Side-chain changes in a minibinder against a helix-turn-helix protein

The surface that the binder covers is a largely nonpolar patch of helix and loop, edged with polar side chains, near the C-terminal end of a helix-turn-helix protein from Chitinophagaceae. The binder is a helical miniprotein of 64 residues. All structures and outcomes here come from computation, and no affinity has been measured.

Target sequence: MAKSDKQPTVKQLSDSDIDQIFSRIGKILKEKRKQMDISLDDLAYESGVSRSTLTRMLDGEDVNVRNLLKVVYSLNLSIDQVISFKK

Starting binder: SMIFLRRMMYQAFTRLLRRYIRENRGSMSGEELAAAERRLREAEATLAQVSAEVQEYLRRENAQ

The two are predicted to dock like this:
Amino acid sequence: MAKSDKQPTVKQLSDSDIDQIFSRIGKILKEKRKQMDISLDDLAYESGVSRSTLTRMLDGEDVNVRNLLKVVYSLNLSIDQVISFKK
Amino acid sequence: SMIFLRRMMYQAFTRLLRRYIRENRGSMSGEELAAAERRLREAEATLAQVSAEVQEYLRRENAQ
Repeated sequence: MAKSDKQPTVKQLSDSDIDQIFSRIGKILKEKRKQMDISLDDLAYESGVSRSTLTRMLDGEDVNVRNLLKVVYSLNLSIDQVISFKK
Repeated sequence: SMIFLRRMMYQAFTRLLRRYIRENRGSMSGEELAAAERRLREAEATLAQVSAEVQEYLRRENAQ
């Protein structure tokens, strides 16, 4: 009998998968801010998201969807540019 | 399925944009308003596409 070495189909996101999603979001947002040459204070003012929340978001920590969408808009990004929906 | 998440995100984004435009159009330049409306139209088009994909997915699931 073959050993149980085939990978199971992922049917639910693990905590590690979720951590990677937020880490990737943070990296993309951080790079875009740098490309636009705007400060965290400028982004906070433009987006309406506090500087502390922005710092956490750009460092890949959990933030709520509303704040994420405000920042995505302010950085002139699409949702598809910051979140991969391919599985 | 990630397609439901994508639909939810675009639904939230279109609501955010409509509210932003409604609340700020009186202080926006014509160029700013046109840009915001273009962003909204693009998001709405994507939402329509994703919504159609969700309906097709559900149709196939219900046929099985």

The binder's first helix lies across the target's Val65, Leu69, Tyr73, Ile79, Asp80 and Phe85, while its second helix reaches Tyr73 and Asn76. Each candidate is made by mutating the running best, initially the starting binder, and is compared with it.

1. The first candidate carries M2A and M9F, both in the first helix. The binder's Met2 rests on the target's Phe85, and Met9 lies against Val65 and Ile79. Predicted binding is weaker, and no reliable bound structure emerges. Alanine may be too short to reach Phe85, or a rigid ring may fit poorly at position 9; the pair cannot separate these explanations.

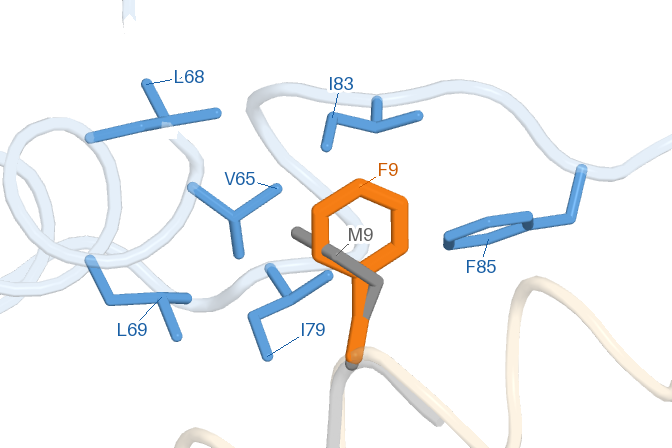
M9F beside the target's Val65, Ile79 and Phe85, with the old side chain in gray, the new one in orange and target residues in blue. Here and below, any dashes link polar atoms that lie close in one sampled model; only those that persist from model to model count as bonds in the text.

2. F13Y and L17E alter the middle of the first helix, where the binder's Phe13 touches the target's Leu69, Tyr73 and Ile79, and Leu17 also meets Tyr73. The result is a large predicted loss, with the binder's placement uncertain. Both mutations bring polar groups to a nonpolar contact, where shedding water would probably be costly.

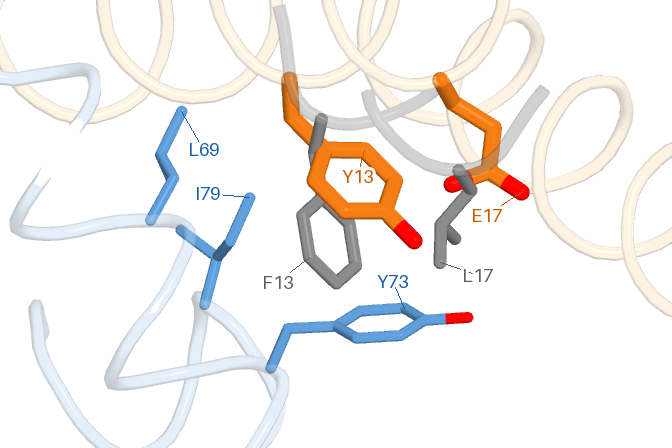
F13Y and L17E with the target's Leu69, Tyr73 and Ile79.

3. M2D and L17A replace the binder's Met2, which covers the target's Phe85, and Leu17, which leans on Tyr73. This candidate comes out behind in the prediction and has no dependable docked structure. Neither a short, charged aspartate nor a small alanine covers an aromatic ring well, so either could be responsible.

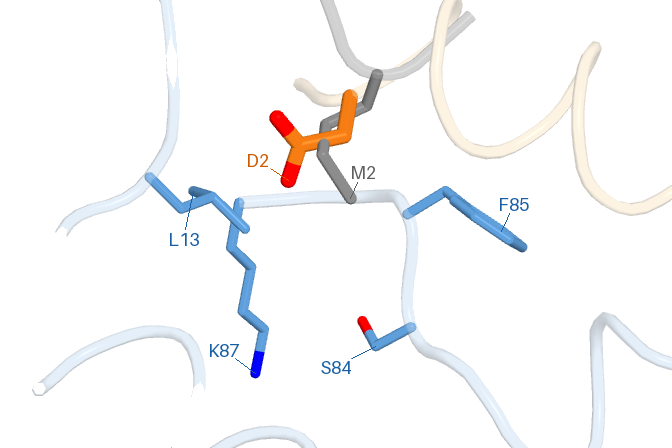
M2D near the target's Ser84, Phe85 and Lys87.

4. F13Y is now paired with L17R. The binder's original Phe13 and Leu17 share the target's Tyr73, and Phe13 also reaches Leu69 and Ile79. The candidate is predicted to bind much more weakly, and its position on the target is unresolved. A positive charge at 17 fares no better than a negative one, although the tyrosine common to both candidates could account for much of the loss.

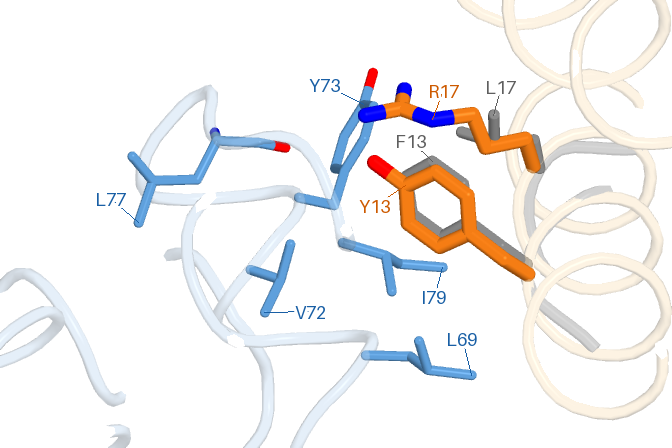
F13Y and L17R, laid onto the earlier design's pose, with the target's Leu69, Tyr73 and Ile79.

5. F13M, made alone, exchanges the binder's ring against the target's Leu69, Tyr73 and Ile79 for a flexible, nonpolar chain. It comes out ahead in the prediction and becomes the running best. Met13 keeps Leu69 and Ile79 but gives up Tyr73. Since the contact is no more extensive, the benefit may lie in an easier fit between the helices.

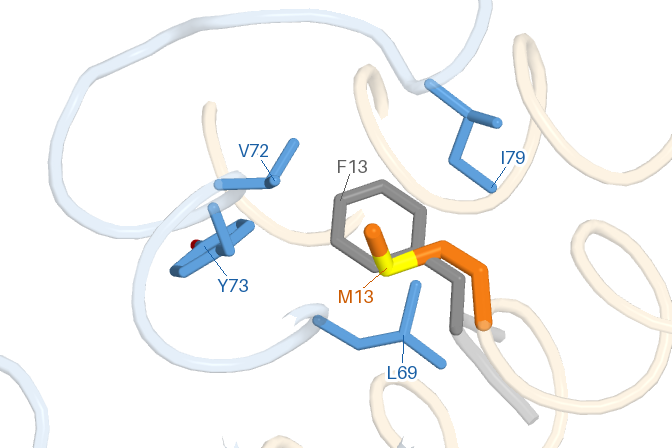
F13M among the target's Leu69, Val72, Tyr73 and Ile79.

6. M9Y and R39E change both helices. The binder's Met9 contacts the target's Val65 and Ile79, while Arg39 lies against Tyr73 and Asn76 and forms hydrogen bonds with Asn76 and the backbone of Leu77. Predicted binding is far weaker, with no convincing arrangement of the complex. Tyrosine may crowd a nonpolar site, and glutamate cannot donate hydrogen bonds as arginine does.

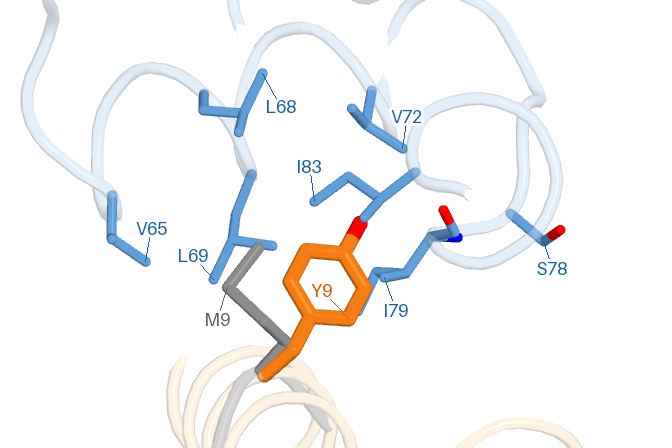
M9Y, laid onto the earlier design's pose, with the target's Val65, Leu69, Ile79 and Ile83.

7. The next pair is R6K and Y20W. The binder's Arg6 makes a salt bridge with the target's Asp80 and rests on Phe85; Tyr20 sits against Tyr73. The outcome is a predicted loss. Lys6 preserves both of arginine's interactions, whereas Trp20 only grazes Tyr73. Poorer packing at 20 is a plausible cause, though lysine may also be a less effective partner for Asp80.

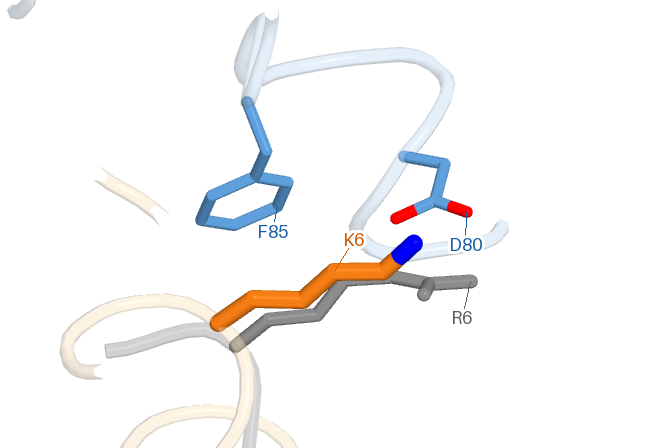
R6K with the target's Asp80 and Phe85.

8. R39E is tested alone, reversing the charge of the binder residue that touches the target's Tyr73 and hydrogen-bonds to Asn76 and the Leu77 backbone. The candidate falls far behind in the prediction, and no trustworthy complex is found. This mutation is therefore enough for a large loss without M9Y. A backbone carbonyl, the likely partner on Leu77, needs a hydrogen-bond donor, which a carboxylate cannot supply.

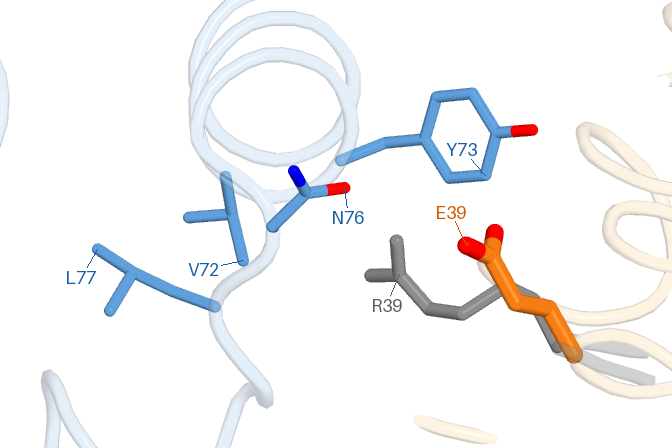
R39E, laid onto the earlier design's pose, with the target's Tyr73, Asn76 and Leu77.

9. Y10H and Y20E replace a pair of tyrosines in the binder. Tyr10 lies against the target's Ile79 and Asp80 and hydrogen-bonds to the latter, while Tyr20 meets Tyr73. The candidate is predicted to bind more weakly. His10 retains Ile79 and the hydrogen bond but no longer packs against Asp80, and Glu20 still touches Tyr73. Elsewhere, the binder's Met13 reaches Val72 and Leu16 reaches Tyr73. The contacts do not clearly explain the loss, though glutamate may be a poor substitute for a ring beside Tyr73.

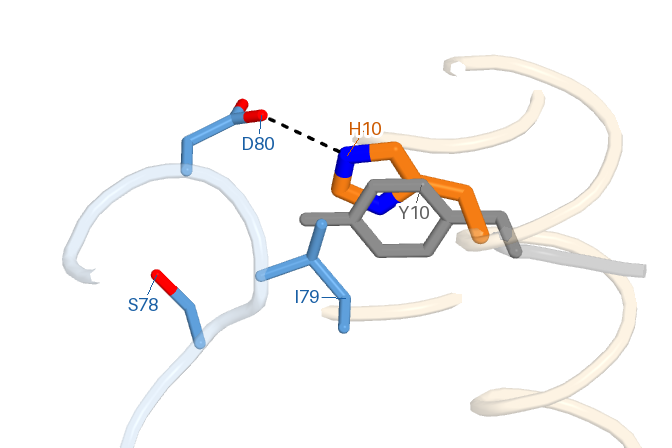
Y10H with the target's Ser78, Ile79 and Asp80.

10. M9F and M13Y put rings on neighboring turns of the first helix. The binder's Met9 touches the target's Val65 and Ile79, and Met13 touches Leu69 and Ile79. The pair comes out behind in the prediction. Yet Phe9 adds Ile83 and Phe85 to the old contacts, and Tyr13 adds Tyr73. Touching more of the target does not ensure a better fit; the rings may be too bulky, or the hydroxyl poorly accommodated.

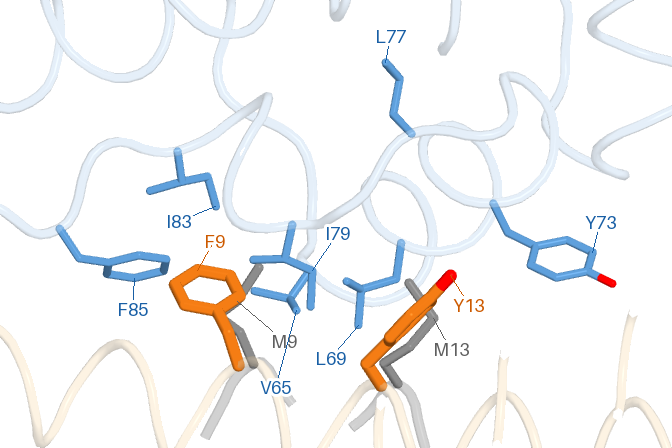
M9F and M13Y with the target's Val65, Leu69, Tyr73, Ile79, Ile83 and Phe85.

11. Y10H is combined with L17I. The binder's Tyr10 contacts the target's Ile79 and Asp80, hydrogen-bonding to Asp80, and Leu17 contacts Tyr73. Predicted binding is essentially unchanged, and the running best stays. His10 again holds Ile79 and the hydrogen bond, Ile17 stays on Tyr73, and the binder's Met13 extends to Val72 and Tyr73. Histidine thus seems tolerable, which points toward Y20E as the trouble in candidate 9.

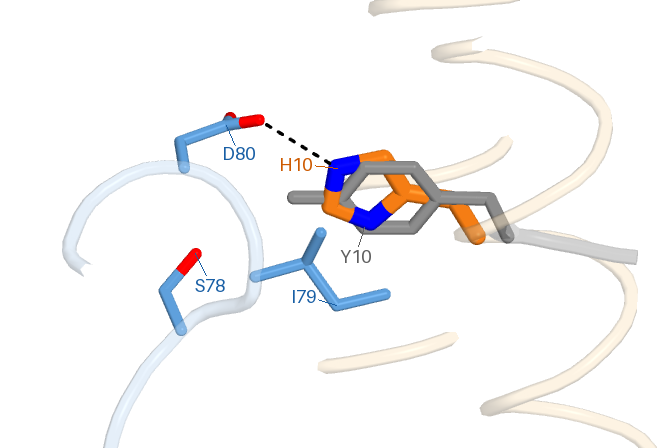
Y10H beside the target's Ser78, Ile79 and Asp80.

12. R6N and A36V affect the binder's Arg6, which pairs with the target's Asp80 and lies on Phe85, and Ala36, which only brushes Tyr73 from the second helix. A large predicted loss follows, leaving the binding geometry undetermined. Asparagine lacks the charge for the salt bridge and has less reach, a likely cause, although the branched valine could also contribute.

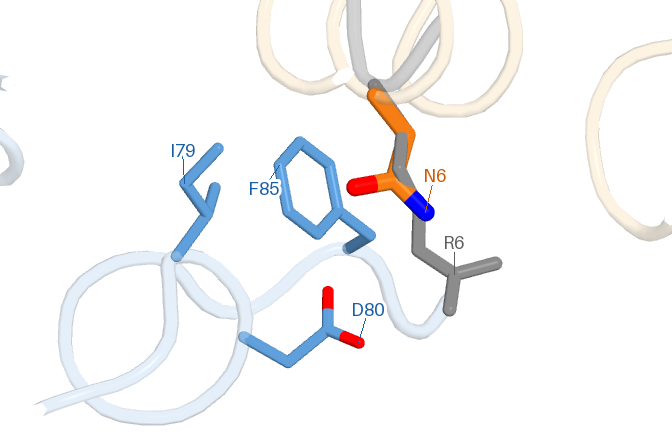
R6N, laid onto the earlier design's pose, with the target's Ile79, Asp80 and Phe85.

13. A12M and L17M introduce methionines into the first helix. The binder's Ala12 scarcely reaches the target's Val65 and Leu69, and Leu17 rests on Tyr73. Predicted binding is stronger, and both mutations join the running best. Met12 now packs against Val65 and Leu69, Met17 keeps Tyr73, and the binder's Met13 gains Val72 and Tyr73 while Leu16 gains Tyr73. Filling the space beside position 12 is an attractive explanation, but neither mutation is tested alone.

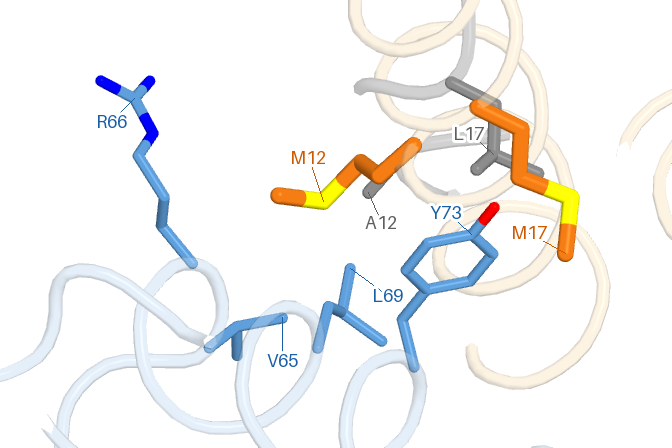
A12M and L17M with the target's Val65, Arg66, Leu69 and Tyr73.

14. M9L and A36R come next. In the running best, the binder's Met9 contacts the target's Ile79, Ile83 and Phe85, while Ala36 lies at the fringe of Tyr73. The candidate is predicted to bind more tightly, and both mutations are carried forward. Leu9 keeps Ile79 and Phe85 but loses Ile83. Arg36 forms a salt bridge with the target's Glu46 and a hydrogen bond with Tyr73, and the binder's Tyr20 also gains a hydrogen bond to Glu46. This polar network probably helps, though leucine may share the credit.

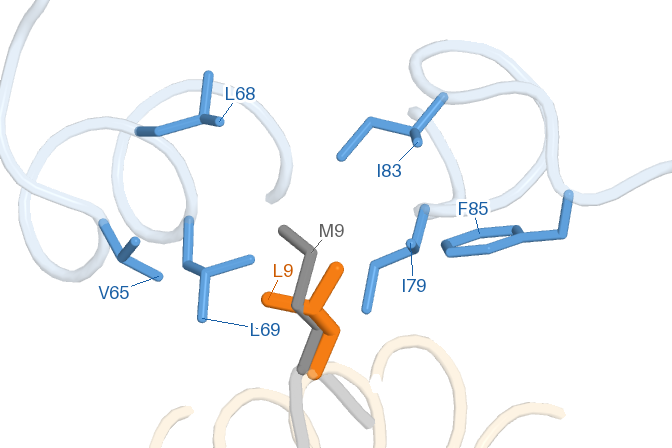
M9L with the target's Val65, Ile79, Ile83 and Phe85.

15. R36Q and E61Q each remove a charge from the second helix. The binder's Arg36 bridges to the target's Glu46 and hydrogen-bonds to Tyr73; Glu61 has no lasting contact with the target. The candidate comes out far behind in the prediction. Gln36 preserves the bond to Tyr73, but the salt bridge disappears, as does the bond from the binder's Tyr20 to Glu46. Since Gln61 also stays clear of the target, the loss most likely comes from releasing Glu46.

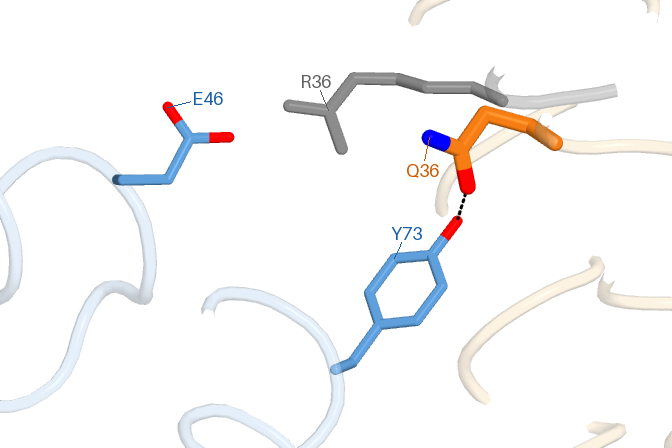
R36Q with the target's Glu46 and Tyr73.

16. R6W alone places a large aromatic side chain where the binder's Arg6 pairs with the target's Asp80 and covers Phe85. Predicted binding is much weaker, and the binder cannot be placed with confidence. Tryptophan might suit Phe85, but it offers Asp80 no countercharge. The asparagine and lysine candidates fit this reading, since only lysine keeps the charge and a well-defined complex.

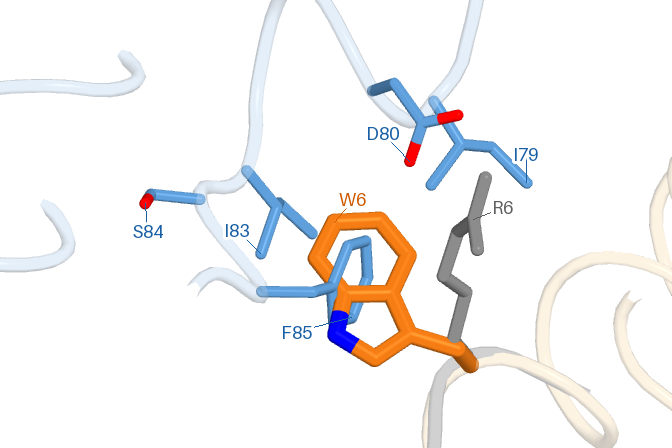
R6W, laid onto the earlier design's pose, with the target's Asp80, Ile83 and Phe85.

17. L9F and T46I change the binder's Leu9, which sits on the target's Ile79 and Phe85, and the binder's Thr46, which lightly touches Asp80. The result is a predicted loss. Phe9 adds Val65 and Ile83, while Ile46 makes no persistent contact. Every candidate with a ring at position 9 falls behind, suggesting a poor fit, although each also carries a second mutation.

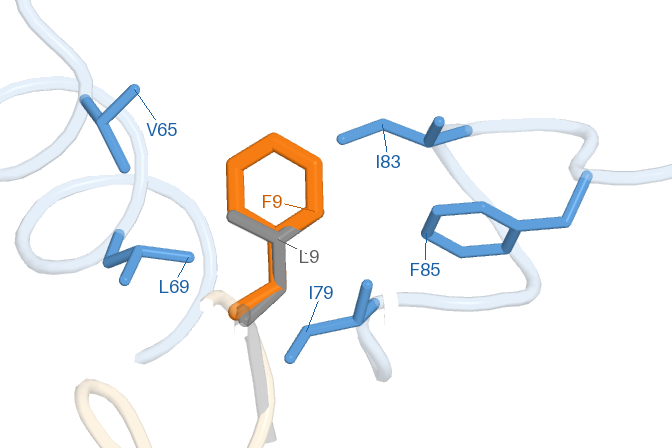
L9F with the target's Val65, Leu69, Ile79, Ile83 and Phe85.

The overall best is candidate 14, which differs from the start by M9L, A12M, F13M, L17M and A36R. It is predicted to bind much more tightly than the starting binder, and its interface is modelled with confidence.

Final binder: SMIFLRRMLYQMMTRLMRRYIRENRGSMSGEELAARERRLREAEATLAQVSAEVQEYLRRENAQ

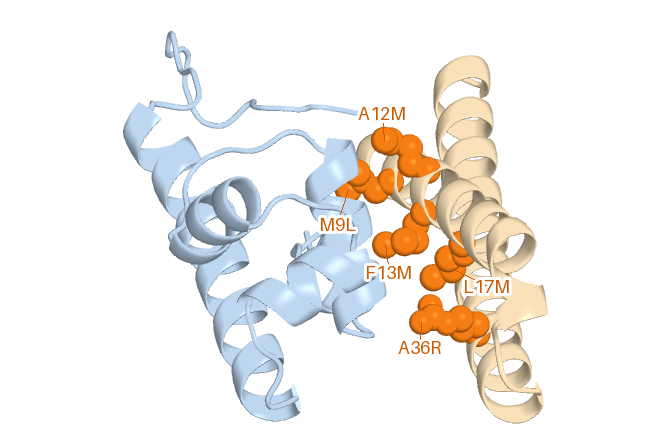
The whole final complex, with the target in pale blue, the binder in pale orange and the side chains that differ from the start as orange spheres.

For this target, the predictions favor a core of aliphatic side chains. Leucine at binder position 9, methionine at 12, 13 and 17, and the original Leu16 together cover the target's Val65, Leu69, Val72, Tyr73, Ile79 and Phe85. The binder's Met2 and Leu5 complete the cover of Phe85. Methionine's advantage over phenylalanine at 13 is the only predicted gain traced to a single mutation.

Around that core, the predictions favor arginine at binder position 6 for the target's Asp80, at 36 for Glu46 and Tyr73, and at 39 for Tyr73 and Asn76. Tyrosine at 20 serves both Tyr73 and Glu46, and position 10 suits a ring that can hydrogen-bond to Asp80, either tyrosine or apparently histidine.

The clearest changes to avoid are tryptophan at 6 and glutamate at 39. On the evidence of paired mutations, the predictions also disfavor losing the charge at 36, rings at 9, tyrosine at 13, alanine or charged residues at 2 and 17, and tryptophan or glutamate at 20.